# Fitting a nanobody to a helix and strand of porphobilinogen deaminase

How does a binder grip a surface where greasy side chains sit among charged and polar ones? Covering a leucine is usually favorable, but covering the lysine or glutamine nearby can strip away water that something else must replace. That is the problem posed by a helix and neighboring strand of porphobilinogen deaminase from Gammaproteobacteria.

Target sequence: MPIGGYATLEGDELTLNALVGSLDGSQIIRASAKGHKQEAEQLGILVAEQLLAQGADKILAAVYNENVQ

Starting nanobody (VHH): QVQLQESGGGLVQAGGSLRLSCAASGRDSSILDTGWFRQAPGKEREFVAAIRWYDGGTKYVDSVKGRFTISRDNSKNTVYLEMNSLKPEDTAVYYCGADLPTLHFQEKVSDYDYWGQGTQVTVSS

Predicted starting complex, target first:
């Protein structure tokens, strides 16, 4: 799948990592954020916004076109 | 692996202006929270200004408010510090620091994992 993510926790500090990749693996967009573990949902949104700002919507749209056509 | 390079420092008369640049390179260098710090001889490195990625918000230490402006140019992957109305007490080595985006302003040296080598600003009276 072209989407992956993982989290690490050191004490109360949460680091979220995510990526979106093209079907051929030639484009990989990565995003990360850090903050307090109690803010995990908001940090997830921040990671998603980073991916979109880098063009993840275009990569995912290309995946959709390949699978439909 | 983020690498930061400051530039734009120099010697300027009091009342003058300089623009510092912090160019980021390396993997994952395009989306960062960035701060400017400065260190005068015999003093600790102190916070000057920060720009946070998610909303573009800025924060400044009180002594520079109204005189300094932090900004970001995403097309050049560069953060700027425009310094106007410079005073001799602004004389210092200026450093940029960077780290992963957060929801809050990062104002401590310990908040930043990546650092440039610094650029000297000297303001003569």
């Amino acid at each position: 799948m072209p989407i992956g993510g993982y989290a690490t926790l050191e004490g109360d500090e949460l680091t979220l990592n995510a990526l979106v990749g093209s079907l051929d693996g030639s484009q990989i967009i990565r995003a990360s954020a850090k903050g307090h573990k109690q803010e995990a949902e908001q940090l997830g949104i921040l990671v998603a916004e980073q991916l979109l700002a880098q063009g993840a919507d275009k990569i995912l749209a290309a995946v959709y076109n390949e699978n439909v056509q | 692996q983020v690498q930061l390079q400051e530039s734009g420092g120099g010697l300027v008369q009091a009342g003058g202006s300089l623009r510092l640049s912090c160019a980021a390179s390396g993997r994952d260098s395009s989306i960062l929270d960035t701060g400017w710090f400065r260190q005068a001889p015999g003093k600790e490195r102190e916070f000057v200004a920060a720009i946070r990625w998610y909303d573009g918000g800025t924060k400044y230490v009180d002594s520079v408010k109204g005189r300094f402006t932090i900004s970001r140019d995403n097309s050049k992957n560069t953060v700027y510090l425009e310094m106007n109305s410079l005073k001799p007490e602004d004389t210092a080595v200026y450093y940029c620091g960077a780290d992963l985006p957060t929801l809050h302003f990062q104002e401590k040296v310990s908040d930043y994992d990546y650092w440039g080598q610094g650029t000297q600003v000297t303001v003569s009276s």

All structures and outcomes here are model predictions, untested by experiment. Each variant is compared with the baseline, the best design so far. Numbering runs sequentially along each chain rather than following an antibody scheme.

At the start, the nanobody's CDR1 and CDR2 loops lie against the target helix, around L46, Q50 and Q54. Its CDR3 loop follows the target strand from S32 to K34 and reaches over to E39, Q42 and L43.

## CDR3 around the target's K34 and E39

What does H104R, a positively charged replacement in CDR3, do?

Result: Predicted affinity is about the same, and the baseline stays. Histidine's hydrogen bond to target E39 becomes a salt bridge. Elsewhere, binder L103 gains contact with target L46 while binder D28 loses contact with target R30.

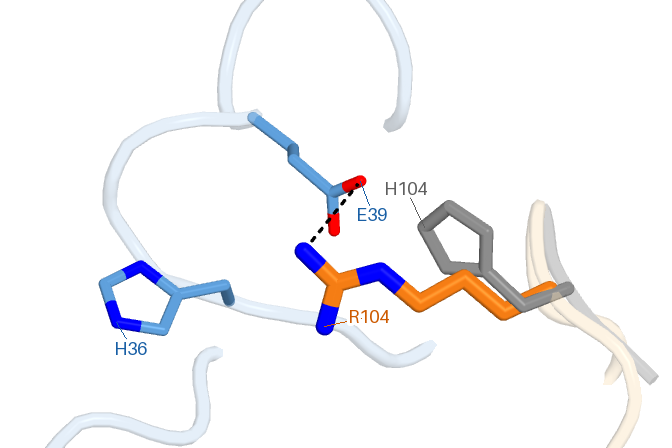
H104R near target H36 and E39, with the old side chain gray, the new one orange and target residues blue. Throughout, dashed lines are the polar contacts of just the one model drawn; the discussion ignores those that don't recur across predictions.

What happens when D111S removes a negative charge from CDR3?

Result: The variant scores about level with the baseline and is set aside. Residue 111 hydrogen-bonds to target K34 through its backbone, which serine does too. Binder D28 again loses contact with target R30.

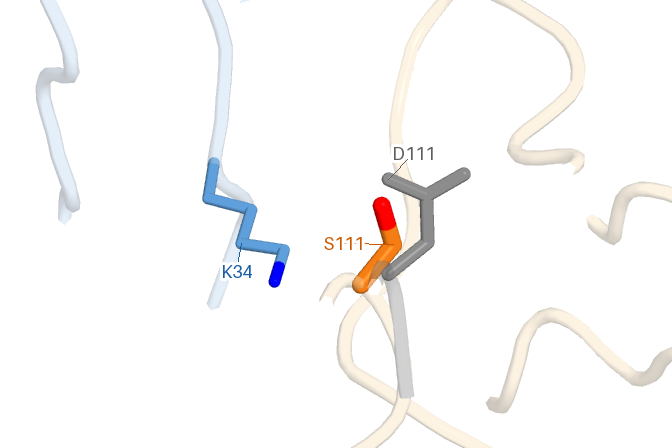
D111S beside target K34.

How does L103T, with its shorter and more polar side chain, fare?

Result: Computed binding goes down. Leucine rests against target E39, Q42 and L43, whereas the threonine variant has no reliably predicted pose. Threonine probably offers too little nonpolar surface for this patch.

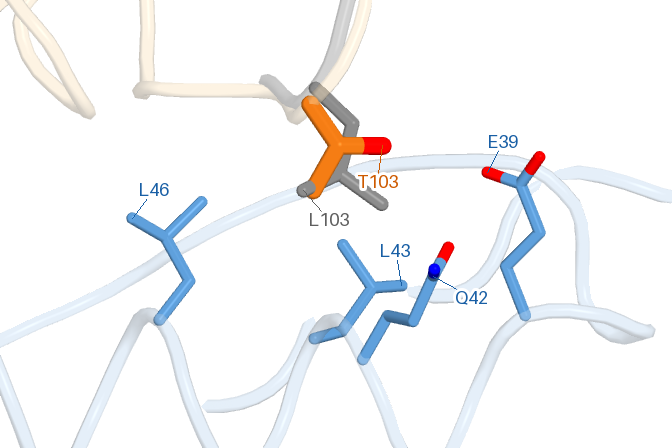
L103T with target E39, Q42, L43 and L46.

What follows when P101Y trades proline for an aromatic residue?

Result: The modelled interface deteriorates sharply. Proline's backbone hydrogen-bonds to the backbone of target K34, and with tyrosine the nanobody cannot be placed with confidence. The rigid proline ring may hold the loop in shape for that bond.

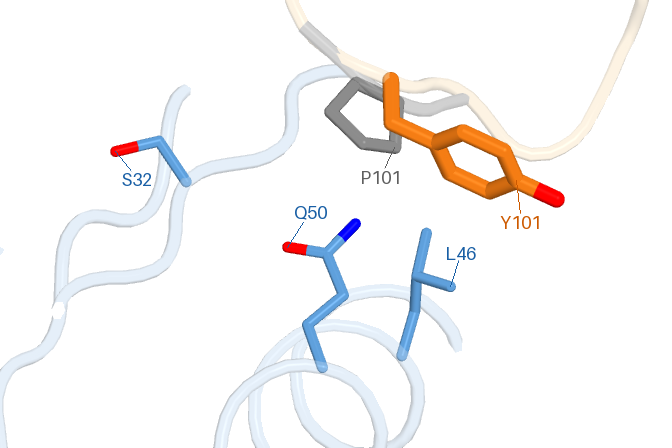
P101Y with target S32, L46 and Q50.

What about D99L, which exchanges an acid for a hydrocarbon of similar shape?

Result: Predicted affinity decreases. Aspartate lies against target K34 and forms a salt bridge with it. The variant's pose is uncertain, but leucine cannot pair with a charge, which likely explains the drop.

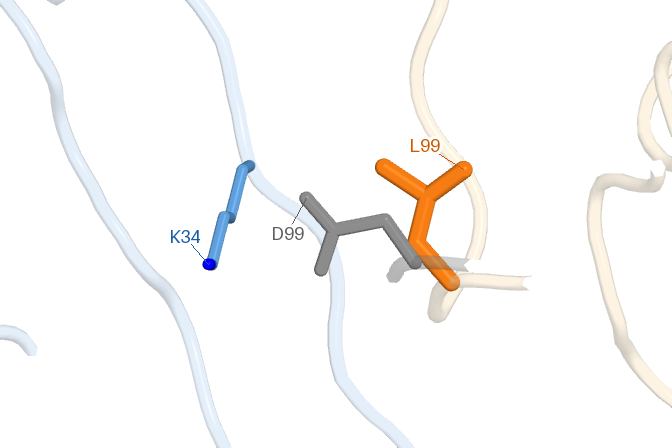
D99L beside target K34.

How does a small serine perform in L103S?

Result: It scores below the baseline. No dependable arrangement emerges to replace leucine's contacts with target E39, Q42 and L43. Together with threonine, this suggests that the position needs nonpolar bulk.

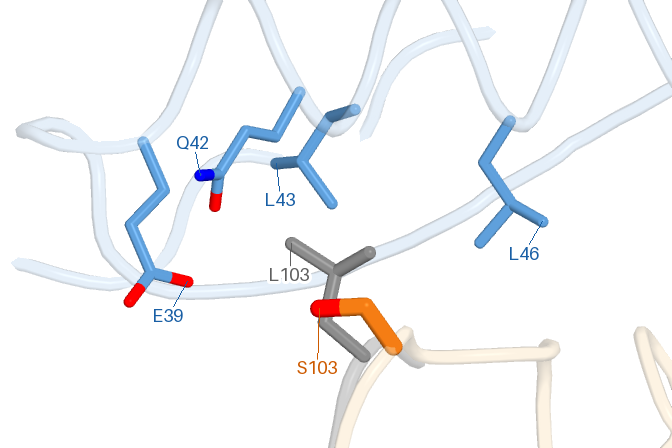
L103S with target E39, Q42, L43 and L46.

## CDR1 on the helix, CDR3 on the strand

Does moving a side-chain branch in CDR1, with I31L, matter?

Result: Computed binding is essentially unchanged, so isoleucine stays. It touches target Q50 and Q54, while leucine keeps only Q54. Binder P101 picks up target L46, and binder D28 lets go of target R30.

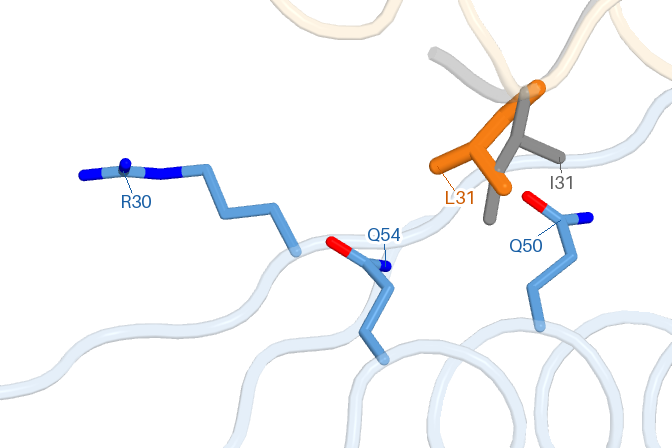
I31L with target R30, Q50 and Q54.

Back in CDR3, what does the more hydrophobic T102I do?

Result: It is expected to hurt. Threonine sits against target K34, and the isoleucine variant finds no convincing pose. The added bulk or the missing hydroxyl could be responsible.

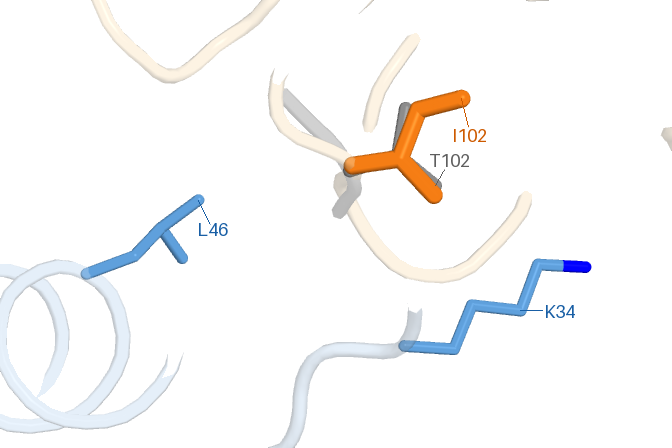
T102I with target K34 and L46.

How does D99Y, offering a ring and a hydroxyl, compare?

Result: The variant scores below the baseline. Its placement is unclear, and tyrosine, like leucine, cannot reproduce aspartate's salt bridge to target K34. Both replacements point to the value of the negative charge.

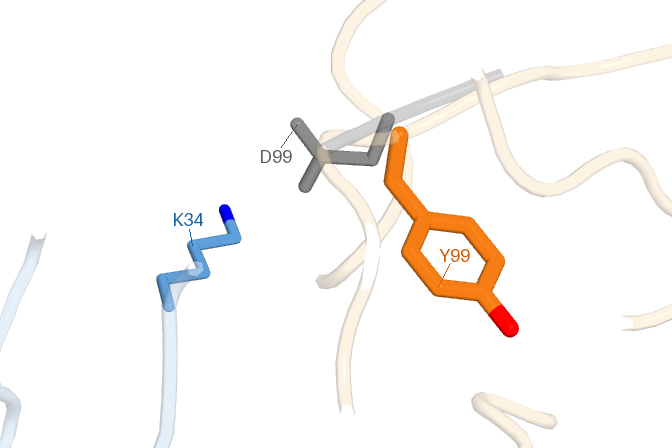
D99Y beside target K34.

What comes of the much larger side chain in T102W?

Result: Predicted affinity decreases. Threonine's contact with target K34 gives way to a poorly defined complex. Tryptophan and isoleucine are both bigger and greasier than threonine, so a small polar residue seems to suit this spot.

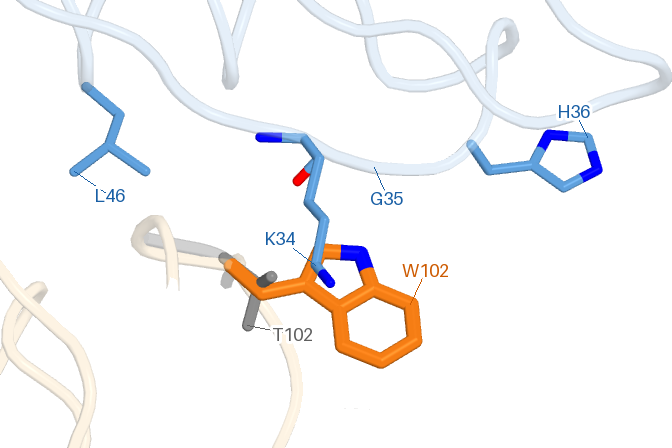
T102W with target K34, G35, H36 and L46.

What if I31Q puts an amide into CDR1?

Result: The modelled interface improves, and this variant becomes the baseline. Glutamine keeps isoleucine's packing against target Q50 and Q54, and adds hydrogen bonds to both side chains and to the backbone of Q50. An amide can both donate and accept hydrogen bonds, which plausibly matches these glutamines better than isoleucine or leucine can.

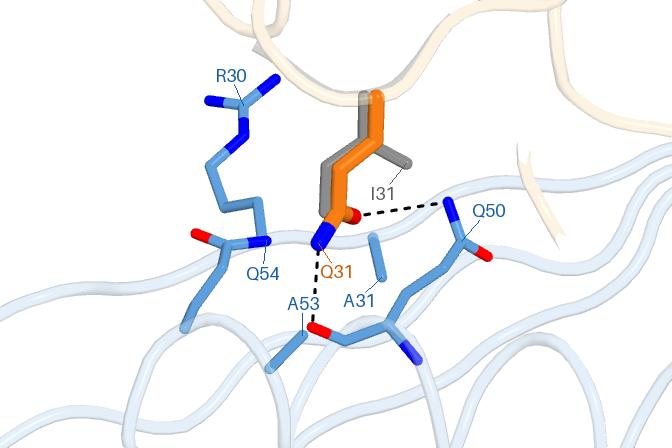
I31Q with target R30, A31, Q50, A53 and Q54.

Does shortening a CDR3 amide through Q106N make a difference?

Result: Predicted affinity barely moves, and the replacement is not kept. Neither glutamine nor asparagine makes lasting contact with the target from this position.

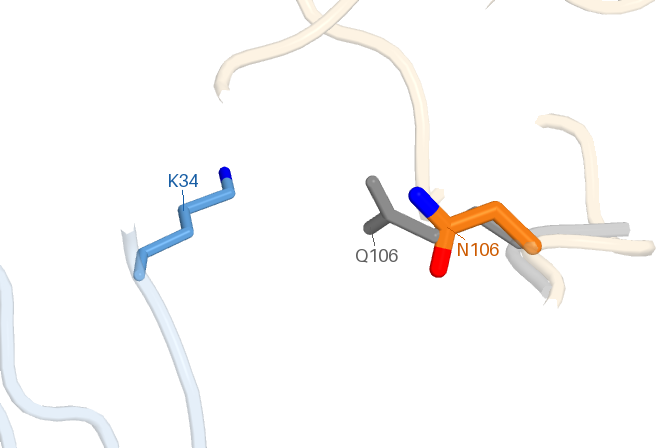
Q106N shown with target K34.

What is the effect of trimming a CDR3 leucine with L100V?

Result: Computed binding goes up, and L100V joins I31Q in the baseline. Valine covers target S32, A33 and K34, just as leucine does. Meanwhile, binder P101 gains contact with target Q50, and binder Q31 loses its hydrogen bond to that side chain. A compact, beta-branched residue may seat the loop better, though the contacts alone do not settle the cause.

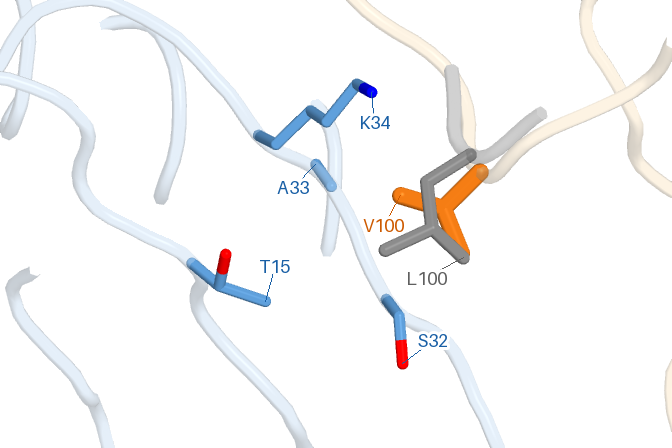
L100V with target T15, S32, A33 and K34.

## CDR2 and CDR1 across the helix and strand

How does Y54R, replacing a CDR2 ring with a long cation, turn out?

Result: Predicted affinity increases, and Y54R is carried forward too. Arginine preserves tyrosine's contact with target L46 and adds a salt bridge to target E49. It seems to suit this mixed surface because it combines a hydrocarbon stem for the leucine with a charged tip for the acid. Binder Q31 also regains its hydrogen bond to the side chain of target Q50.

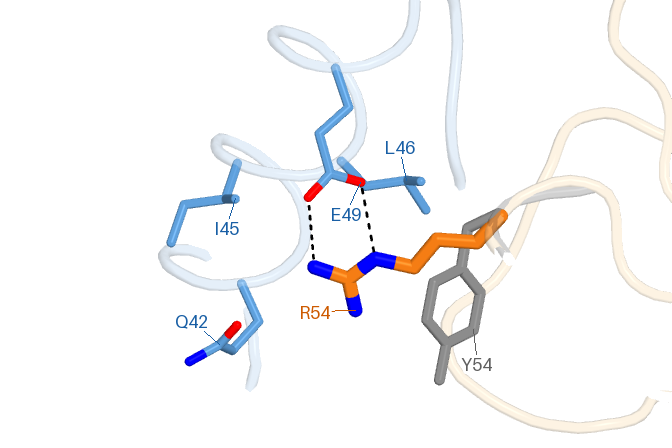
Y54R with target Q42, I45, L46 and E49.

What happens when R27V takes a positive charge out of CDR1?

Result: The variant scores about even with the baseline, which keeps its arginine. Binder R27 sits near the like charge of target R30, while valine has no persistent target contact. Binder Q31 also loses its hydrogen bond to the side chain of target Q50. Any repulsion may be weak, or its relief may be offset by that loss.

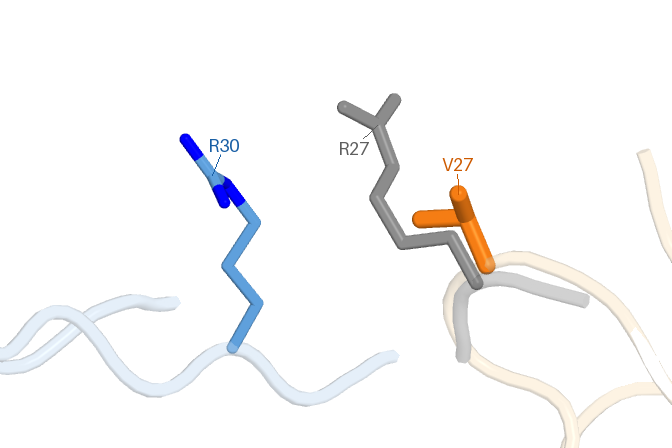
R27V beside target R30.

## The CDR3 backbone

What does removing a side chain altogether, with D111G, do?

Result: Computed binding holds steady, and the baseline stands. Glycine keeps the backbone hydrogen bond to target K34, as aspartate and serine do, so the side chain appears to contribute little.

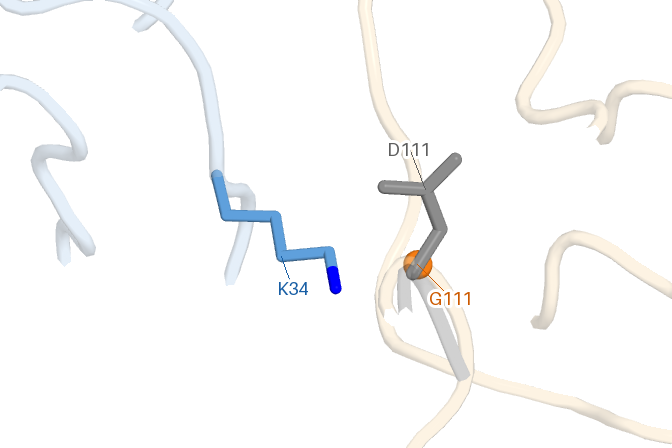
D111G beside target K34.

How does P101Y behave on the current baseline?

Result: It scores far below the baseline. Proline now nestles against target L46 and Q50 as well as bonding to the backbone of K34. Tyrosine again leaves the complex without a trustworthy pose.

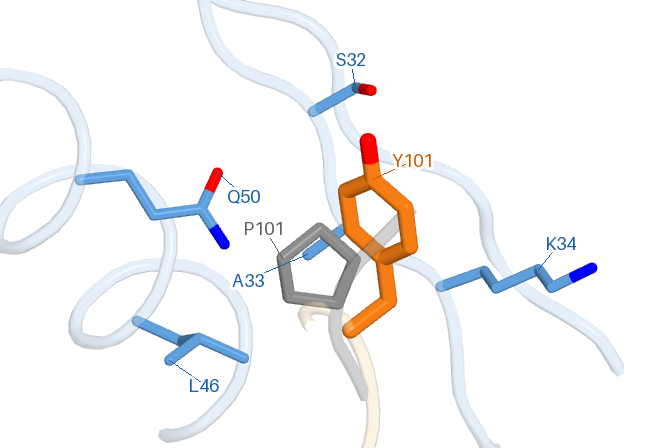
P101Y with target S32, A33, K34, L46 and Q50.

And what of P101E, with a flexible, acidic side chain?

Result: Predicted affinity decreases steeply. Proline's backbone bond and helix contacts give way to an unresolved binding mode. Because residues as different as glutamate and tyrosine both fare badly, proline's compactness and rigidity are probably what matter.

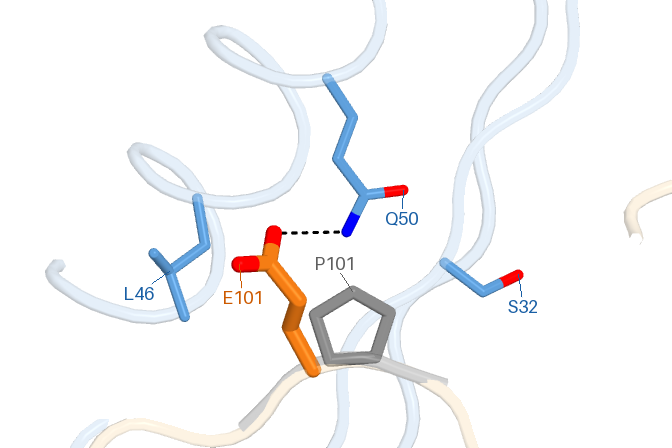
P101E with target S32, L46 and Q50.

## The whole interface

The best design combines I31Q/Y54R/L100V. It scores far above the starting nanobody, and its interface is predicted with confidence.

Final sequence: QVQLQESGGGLVQAGGSLRLSCAASGRDSSQLDTGWFRQAPGKEREFVAAIRWRDGGTKYVDSVKGRFTISRDNSKNTVYLEMNSLKPEDTAVYYCGADVPTLHFQEKVSDYDYWGQGTQVTVSS

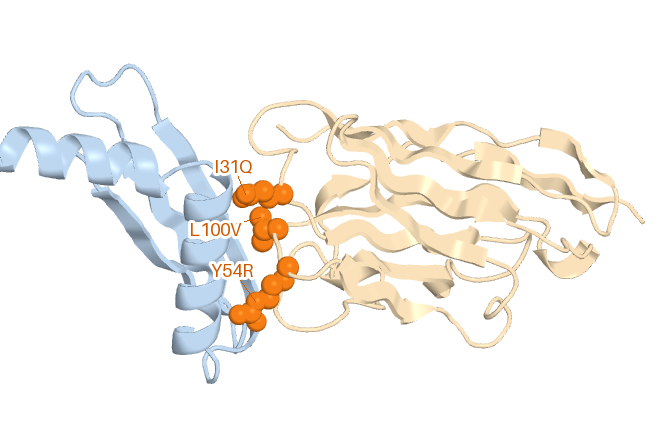
The final complex, with the target pale blue, the binder pale orange and the side chains changed by I31Q/Y54R/L100V as orange spheres.

Along the strand, the predictions favor a CDR3 built around target K34. That means an acid at binder position 99 for the salt bridge, valine over leucine at 100, proline at 101 and a small threonine at 102. Leucine at 103 extends the contact to target E39, Q42, L43 and L46.

Along the helix, they favor side chains that pack and make polar bonds at once: glutamine at binder position 31 for target Q50 and Q54, and arginine at 54 for target L46 and E49. Binder W53 lies across the same helix, though no variant tests its contribution.

The replacements tried at binder positions 27, 104, 106 and 111 make little predicted difference, so adding a salt bridge or removing a like charge is not always expected to help. The predictions argue against uncharged residues at 99, larger hydrophobic ones at 102, small polar ones at 103 and, most strongly, giving up the proline at 101.